# Side-chain replacements in a minibinder against a SelB winged-helix domain

The target was a sequence from the *Enterococcus hirae* protein containing the fourth winged-helix domain of elongation factor SelB.

Target sequence: MIQLLKKFNVIKEQQKRLSVYDFQVQFNSYQQVAKQKIERYLKNSGYMPIKKEELALLDKNAEEVLEALDATSAVFLTHEYVLSGKIYQQAIQQIRTYIKKNKKMTLADFLDMTNSSRKASMLILESIDKLGITKRVENYRILEKQEGD

Starting minibinder, 74 residues: DVEAVERLLRAFIKNTEEDSHEWRVLRKLLRELQKIKKAGNKKALRKLRRRIIRIISVLFDIDVDDLEAFIASQ

Co-folded model of the target and the binder:
Amino acid sequence: MIQLLKKFNVIKEQQKRLSVYDFQVQFNSYQQVAKQKIERYLKNSGYMPIKKEELALLDKNAEEVLEALDATSAVFLTHEYVLSGKIYQQAIQQIRTYIKKNKKMTLADFLDMTNSSRKASMLILESIDKLGITKRVENYRILEKQEGD
Amino acid sequence: DVEAVERLLRAFIKNTEEDSHEWRVLRKLLRELQKIKKAGNKKALRKLRRRIIRIISVLFDIDVDDLEAFIASQ
């Protein structure tokens, strides 16, 4: 018992010293690799949202990293669908520009603008509506007029 | 073309450490491919082909264009 505790303490001390420096670097490195794989996959998907369960396949650390990504990397359009944060902001900018020019935007206009599917477009537009940027009126959208908007 | 993607999956499985995350993902994709291949759903098969290539690309840090070129050379 005592010799096992001493051996365990010695091993922990050596692992602790190497683990604190190398392990923190390896943790950050592993998490950063998983983040980069997710960002690459989302970027290459363009305006097509990806299921989070698919993103979890990309790296053994992807599932743990995914929910902690900031909005510049990834946006959850729903609990299950994720879009590139850069593509999301690009979509918002394109929508604002389009509606300022044309007063309204249909789903078909957005489909043409992004070259995406109907499902993908609905997921994106509904997310942007929830931000209060656009408002759906029957079969089209307008920019939401609010105080300070 | 589907046969080429299946051969690609099997080659990666053979050359990947057994029970690794990558190995388990590759085997999962192979099972999905076989299931859809038997069902004969060409649309689902085309979607799964694209998905497999993109997942392998990220798992192993291989350019999608290089994977597509390899498949086309089969």
């Amino acid at each position: 018992m005592i010799q096992l505790l001493k051996k365990f303490n010695v091993i922990k001390e050596q692992q602790k010293r190497l683990s604190v420096y190398d392990f923190q670097v390896q943790f950050n490195s592993y998490q950063q690799v998983a983040k980069q794989k997710i960002e690459r996959y989302l970027k290459n998907s363009g305006y097509m949202p990806i299921k989070k369960e698919e993103l979890a396949l990309l790296d053994k650390n992807a599932e743990e990293v995914l929910e902690a990504l900031d909005a510049t990397s990834a946006v959850f359009l729903t609990h299950e669908y994720v879009l590139s944060g850069k593509i999301y902001q690009q979509a918002i900018q394109q929508i604002r520009t389009y509606i300022k020019k044309n007063k309204k935007m249909t789903l078909a206009d957005f489909l043409d603008m992004t070259n995406s599917s109907r499902k993908a477009s609905m997921l994106i537009l509904e997310s942007i509506d929830k931000l209060g940027i656009t408002k759906r009126v029957e079969n089209y959208r307008i920019l939401e007029k609010q105080e300070g908007d | 073309d589907v046969e080429a993607v299946e051969r690609l999956l099997r080659a990666f499985i053979k050359n990947t450490e057994e029970d690794s995350h990558e190995w388990r993902v590759l085997r999962k994709l192979l099972r999905e491919l076989q299931k859809i291949k038997k069902a004969g759903n060409k649309k689902a098969l085309r979607k799964l082909r694209r998905r497999i290539i993109r997942i392998i690309s990220v798992l192993f840090d291989i350019d999608v264009d290089d994977l597509e070129a390899f498949i086309a050379s089969q």

## The site

The site lay mostly on target helices, where Y41, L57 and L58 offered hydrophobic surface among the charged K37, R40 and E54. Target D59 and K60 followed in a loop.

From the binder's second helix, H21, V25 and K28 rested against target L57. From its third, R51 paired with target E54, R54 and I55 met target Y41, and V58 and L59 covered target L58. Binder D61 formed a salt bridge with target R40.

All structures and binding effects here came from computation rather than measurement. Each trial modified the reference, meaning the best design so far. Residues belong to the binder unless marked as the target's.

## Trial 1: I55P and I62L

The binder bearing I55P and I62L was predicted to engage the target far less tightly than the reference, and was discarded. I55 had rested on target Y41, while loop residue I62 had no steady partner. The variant could not be placed reliably, perhaps because proline, lacking an amide hydrogen, disrupted the third helix.

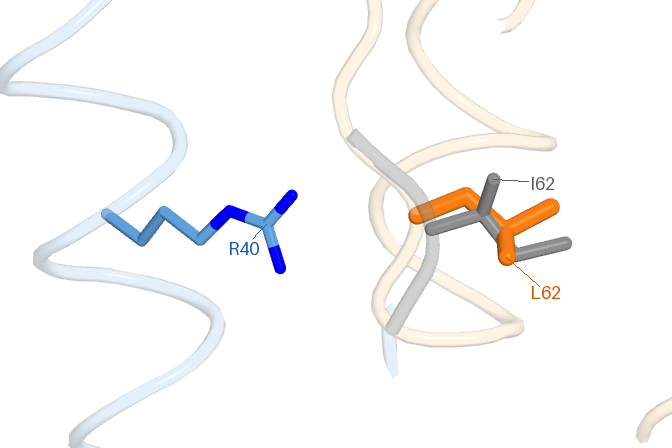
I62L overlaid on the reference pose near target R40, with the old side chain gray, the new one orange and target residues blue. These views use one predicted model apiece and draw its polar contacts as dashes; the description keeps to bonds found in a majority of the models.

## Trial 2: S57Q and L59E

Relative to the reference, S57Q with L59E greatly weakened the predicted association, and neither was kept. S57 had only grazed target R40, whereas L59 had covered target L58. No dependable pose emerged, but pressing a carboxylate against leucine was a likely cost.

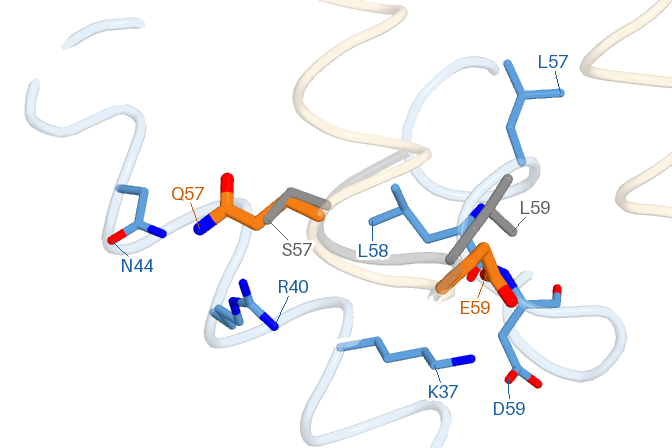
L59E and S57Q overlaid on the reference pose near target R40 and L58.

## Trial 3: V25L, L59I, D61Y and I62M

After V25L, L59I, D61Y and I62M, the modelled interface was plausibly far less stable, so the reference stood. L25 merely brushed target L57, I59 left target L58, and Y61 lay against target Q15 and R40 without the former salt bridge. R54 also lost its hydrogen bonds. New contacts, including a salt bridge from E22 to target K37, apparently could not compensate.

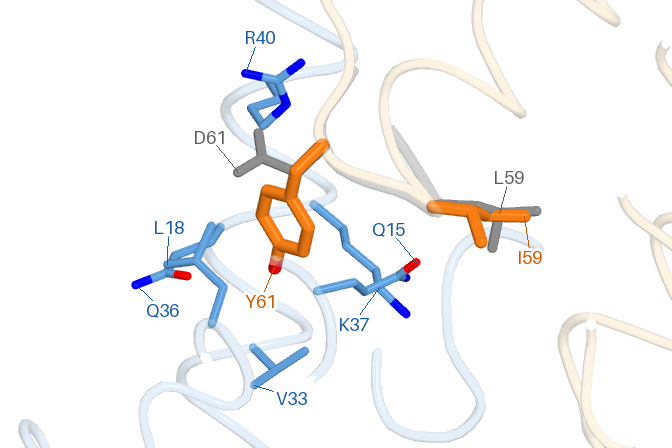
D61Y and L59I near target Q15, K37 and R40, with the old binder overlaid on the new pose.

## Trial 4: K28R, R54Q, I55V and D63K

Carrying K28R, R54Q, I55V and D63K, the binder was severely impaired in predicted binding and was dropped. R28 still met target L57, and K63 grazed target R40. Q54 kept a hydrogen bond to target S45 but lost the one to the backbone of target Y41, a residue V55 scarcely reached. H21 also slipped off target L57. No single replacement could be blamed.

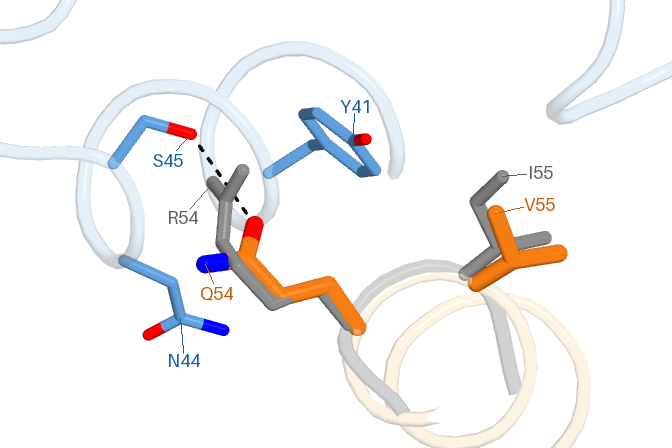
R54Q and I55V near target Y41, N44 and S45, with the old binder overlaid on the new pose.

## Trial 5: H21F and D63N

For the binder carrying H21F and D63N, the computed association was favored, making it the new reference. F21 gave up histidine's hydrogen bond to the target backbone but still lay across target L57, D59 and K60. Position 63 had no steady contact before or after. The more hydrophobic ring was thus the likelier contributor, although it was not tested alone.

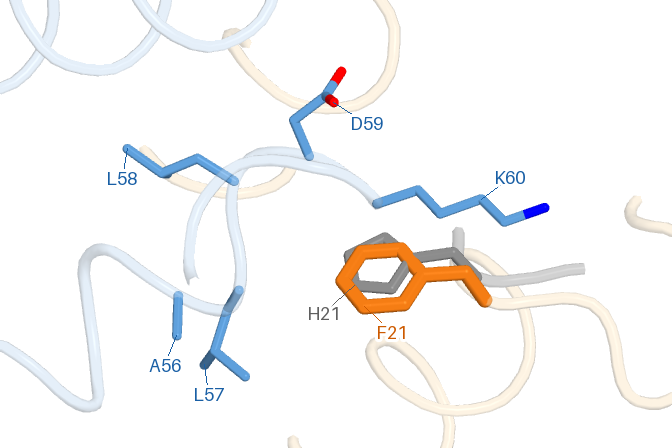
H21F beside target L57, D59 and K60.

## Trial 6: R51I and I55V

The binder bearing R51I and I55V was expected to engage the target more tightly than the reference, and both were carried forward. I51 stayed against target E54, while V55 met target L57 instead of target Y41. The pose shifted, and the contacts of R54 with target S45 and D61 with target R40 were lost. The smaller side chains may have let the helix settle more favorably.

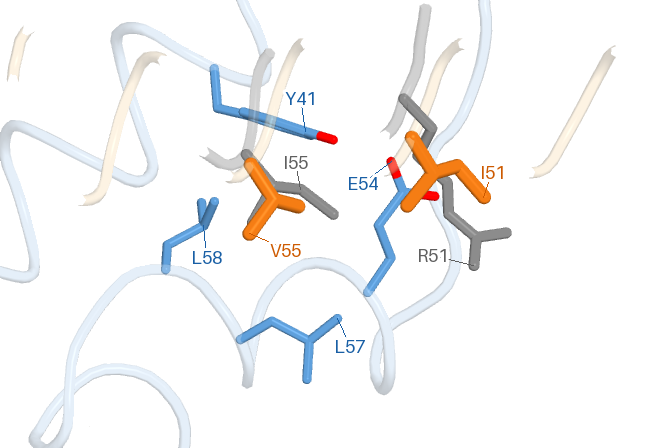
I55V and R51I beside target Y41, E54, L57 and L58.

## Trial 7: V25A and I51L

Relative to the reference, V25A with I51L sharply weakened the modelled association, and the pair was rejected. L51 still touched target E54, but A25 hardly reached target L57. K28 also withdrew from that leucine as L29 moved in. Poorer coverage of target L57 was a reasonable explanation, though altered branching at position 51 may also have mattered.

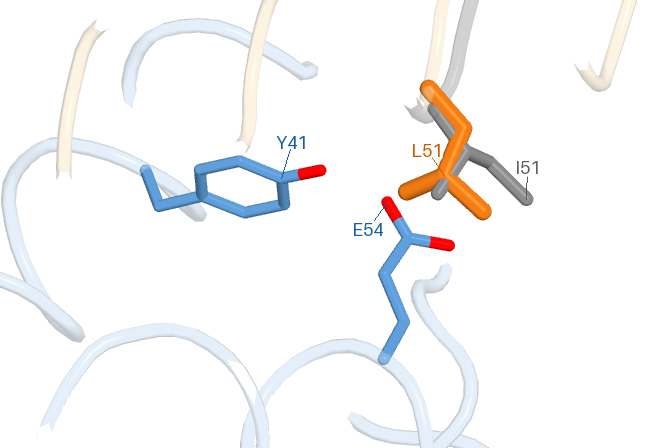
I51L beside target Y41 and E54.

## Trial 8: K28R and V55I

The interface after K28R and V55I was predicted to be much less stable, leaving the reference in place. K28 and V55 had both leaned on target L57, and the variant had no trustworthy pose. Larger side chains might have crowded that leucine, but the contacts did not explain so large a loss from conservative replacements.

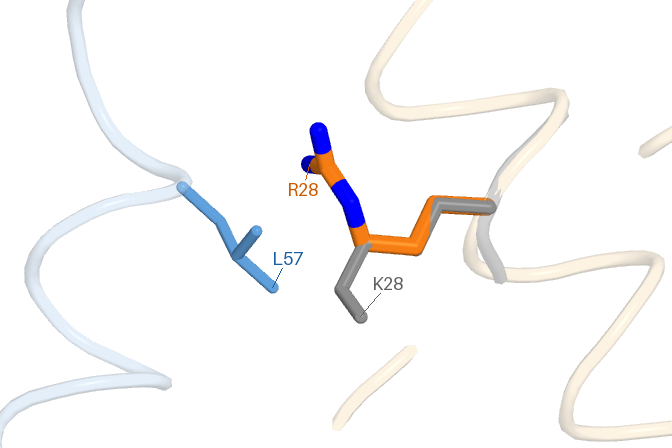
K28R overlaid on the reference pose near target L57.

## Trial 9: R54G, S57A, L59F and V64P

Carrying R54G, S57A, L59F and V64P, the binder improved in predicted binding and became the reference. G54 surrendered most of the contact with target Y41, and A57 brushed target R40 and N44. F59 set a larger hydrophobic side chain against target L58, while P64, in the fourth helix, newly reached target N44.

Elsewhere, E22 paired with target K37, and R50 lay on target M48 and paired with target E54, although K28 loosened from target L57. The gains presumably outweighed the losses, with credit belonging to the set as a whole.

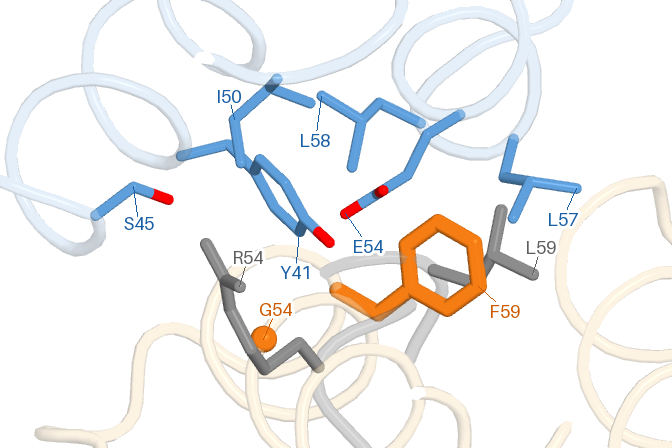
R54G and L59F beside target Y41, S45 and L58.

## Trial 10: F21H and V58D

With F21H and V58D, the computed association was strongly disfavored relative to the reference, and the variant was set aside. It could not be positioned with confidence. F21 had covered target L57, D59 and K60, and V58 had nestled among target K37, R40, Y41 and L58. Since histidine had supported a pose in the starting design, burying aspartate was the likelier problem, despite the positive charges nearby.

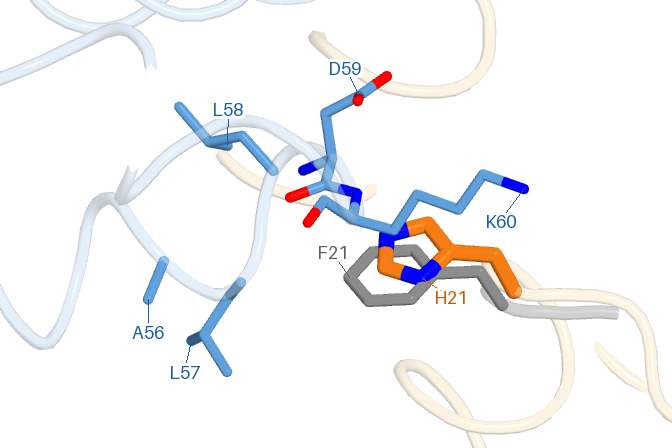
F21H overlaid on the reference pose near target L57, D59 and K60.

## Trial 11: V58L and F59E

The binder bearing V58L and F59E was predicted to hold the target less tightly than the reference and was not kept. Leucine at position 58 preserved valine's partners, but E59 abandoned target L58 and only grazed target K37. V55 lost target L57, and E22 approached the like-charged target D59. As in trial 2, glutamate seemed a poor substitute for hydrophobic packing.

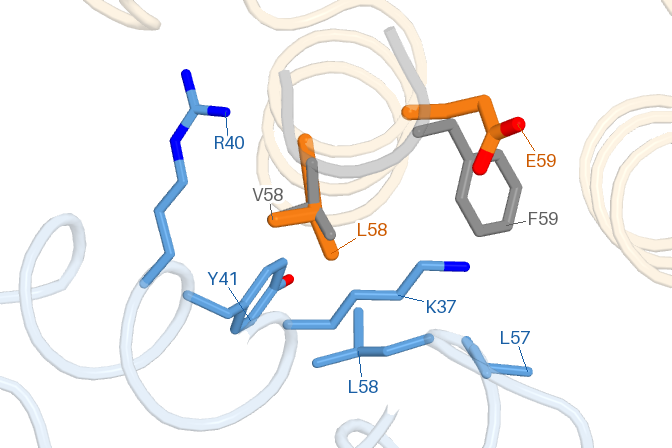
V58L and F59E beside target K37, R40, Y41 and L58.

## Trial 12: I62E and N63Q

I62E with N63Q did not appreciably alter the predicted association, so the reference was retained. Position 62 still hydrogen-bonded to target R40 through its backbone, and position 63 still skimmed that arginine. A backbone contact depends little on the side chain, which probably explained the tolerance.

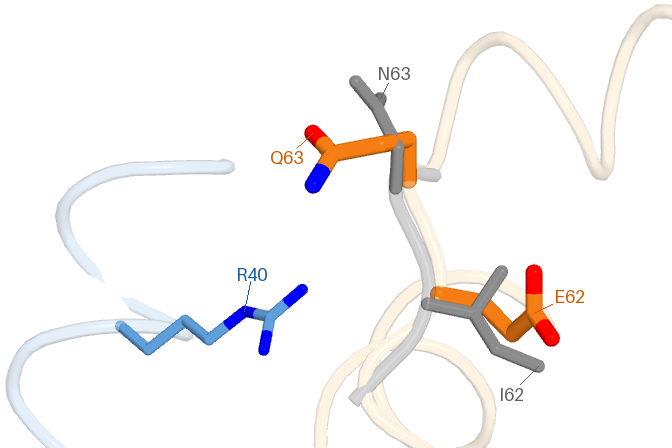
I62E and N63Q beside target R40.

## Trial 13: I51F and A57G

After I51F and A57G, the modelled interface was plausibly far less stable, and both were rejected. F51 reached beyond target E54 to target Y41 and L57, while G57 lost alanine's light contacts. The pose shifted, separating R50 from target E54, V55 from target L57 and V58 from target R40. The ring may have displaced its neighbors, and another glycine may have loosened the helix.

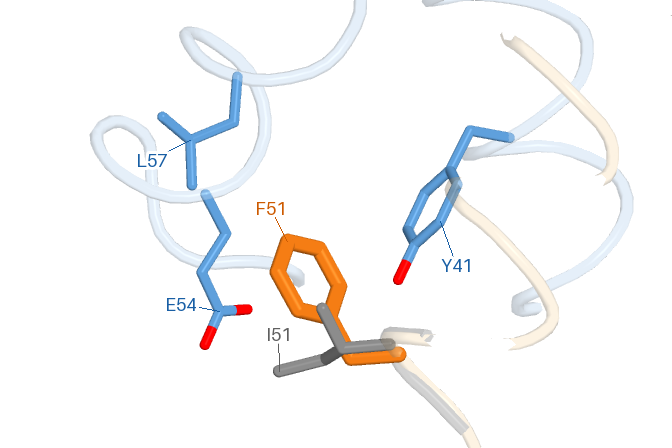
I51F near target Y41, E54 and L57, with the old binder overlaid on the new pose.

## Trial 14: K28F and I51N

Carrying K28F and I51N, the binder was impaired in computed binding, and the reference stood. F28 made fuller contact with target L57, and N51 added a hydrogen bond to target Y41 while staying against target E54. However, E22 and R50 lost their salt bridges and V55 left target L57, apparently costing more than the local gains repaid.

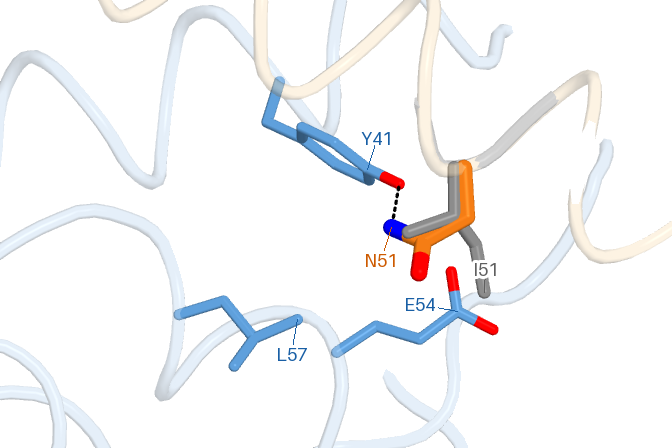
I51N near target Y41, E54 and L57, with the old binder overlaid on the new pose.

## Trial 15: F21E, V55Y, V58E and D61W

For the binder carrying F21E, V55Y, V58E and D61W, the predicted association was heavily disfavored, and none was kept. No reliable pose was found. F21, V55 and V58 had covered the patch around target L57 and L58, and D61 had regained its salt bridge to target R40 in the reference. Adding charge and bulk to that patch while removing the bridge probably compounded the damage.

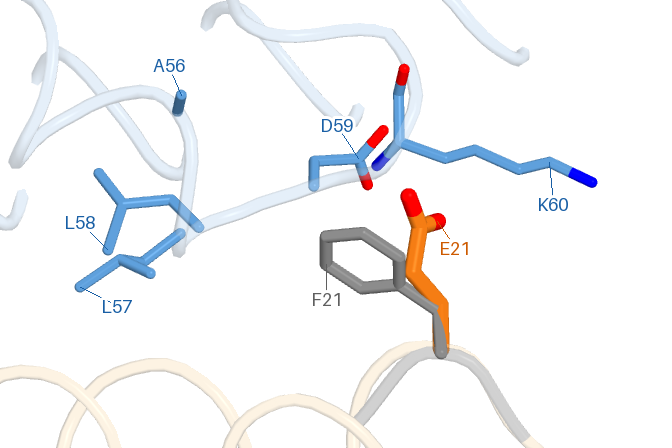
F21E overlaid on the reference pose near target L57, D59 and K60.

## Trial 16: E22D and V55L

The binder bearing E22D and V55L was expected to engage the target about as tightly as the reference, which stayed. The shorter D22 lost the salt bridge to target K37, while L55 touched target Y41 and L58 as well as target L57. These effects may have cancelled, or each may have been small.

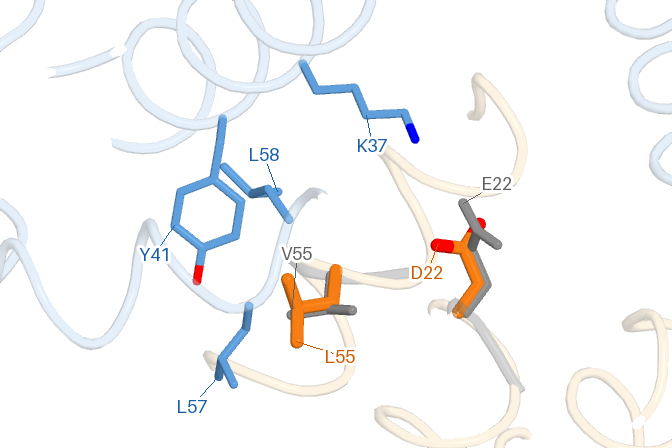
V55L and E22D near target K37, Y41, L57 and L58, with the old binder overlaid on the new pose.

## Trial 17: A11L, E17P, V55I and P64Q

Relative to the reference, A11L, E17P, V55I and P64Q left the computed association essentially unchanged and were not adopted. Positions 11 and 17 had no steady target contact in either form. I55 spread from target L57 onto target Y41 and L58, Q64 added a hydrogen bond to target N44, and D61 lost its packing against target R40. The tolerance of I55 cast suspicion on K28R in trial 8, although the surrounding sequence differed.

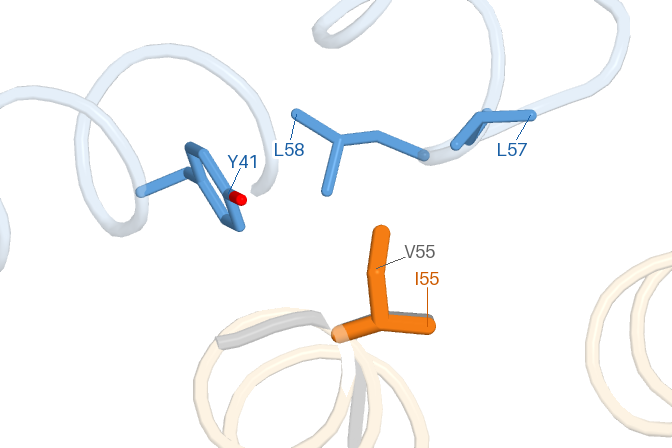
V55I beside target Y41, L57 and L58.

## The final design

The best design came from trial 9 and was predicted to bind far better than the start. It carried H21F, R51I, R54G, I55V, S57A, L59F, D63N and V64P.

Final sequence: DVEAVERLLRAFIKNTEEDSFEWRVLRKLLRELQKIKKAGNKKALRKLRRIIIGVIAVFFDINPDDLEAFIASQ

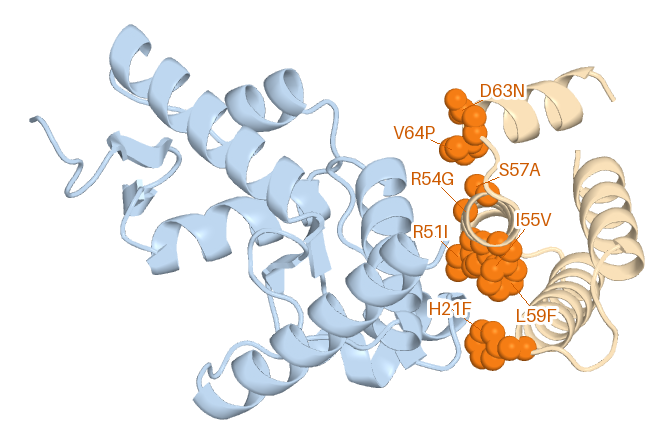
The final complex, with the target pale blue, the binder pale orange and side chains differing from the start as orange spheres.

## What this target wants from a binder

The predictions favored hydrophobic cover for target L57 and L58, supplied by F21, V25, V55 and F59, with V58 seated among target K37, R40, Y41 and L58. Isoleucine served at position 51, while position 55 accepted valine, leucine or isoleucine in the final background. Around this core, the favored design paired E22 with target K37, R50 with target E54 and D61 with target R40, and set P64 against target N44. Loop positions 62 and 63 appeared permissive.

The predictions disfavored designs with acidic residues at positions 21, 58 or 59, proline or tyrosine at 55, arginine at 28, or departures from V25 and I51. Because replacements always came in groups, these preferences remain inferences. More broadly, new contacts were no guarantee of better predicted binding, particularly when packing around target L57 and L58 was lost.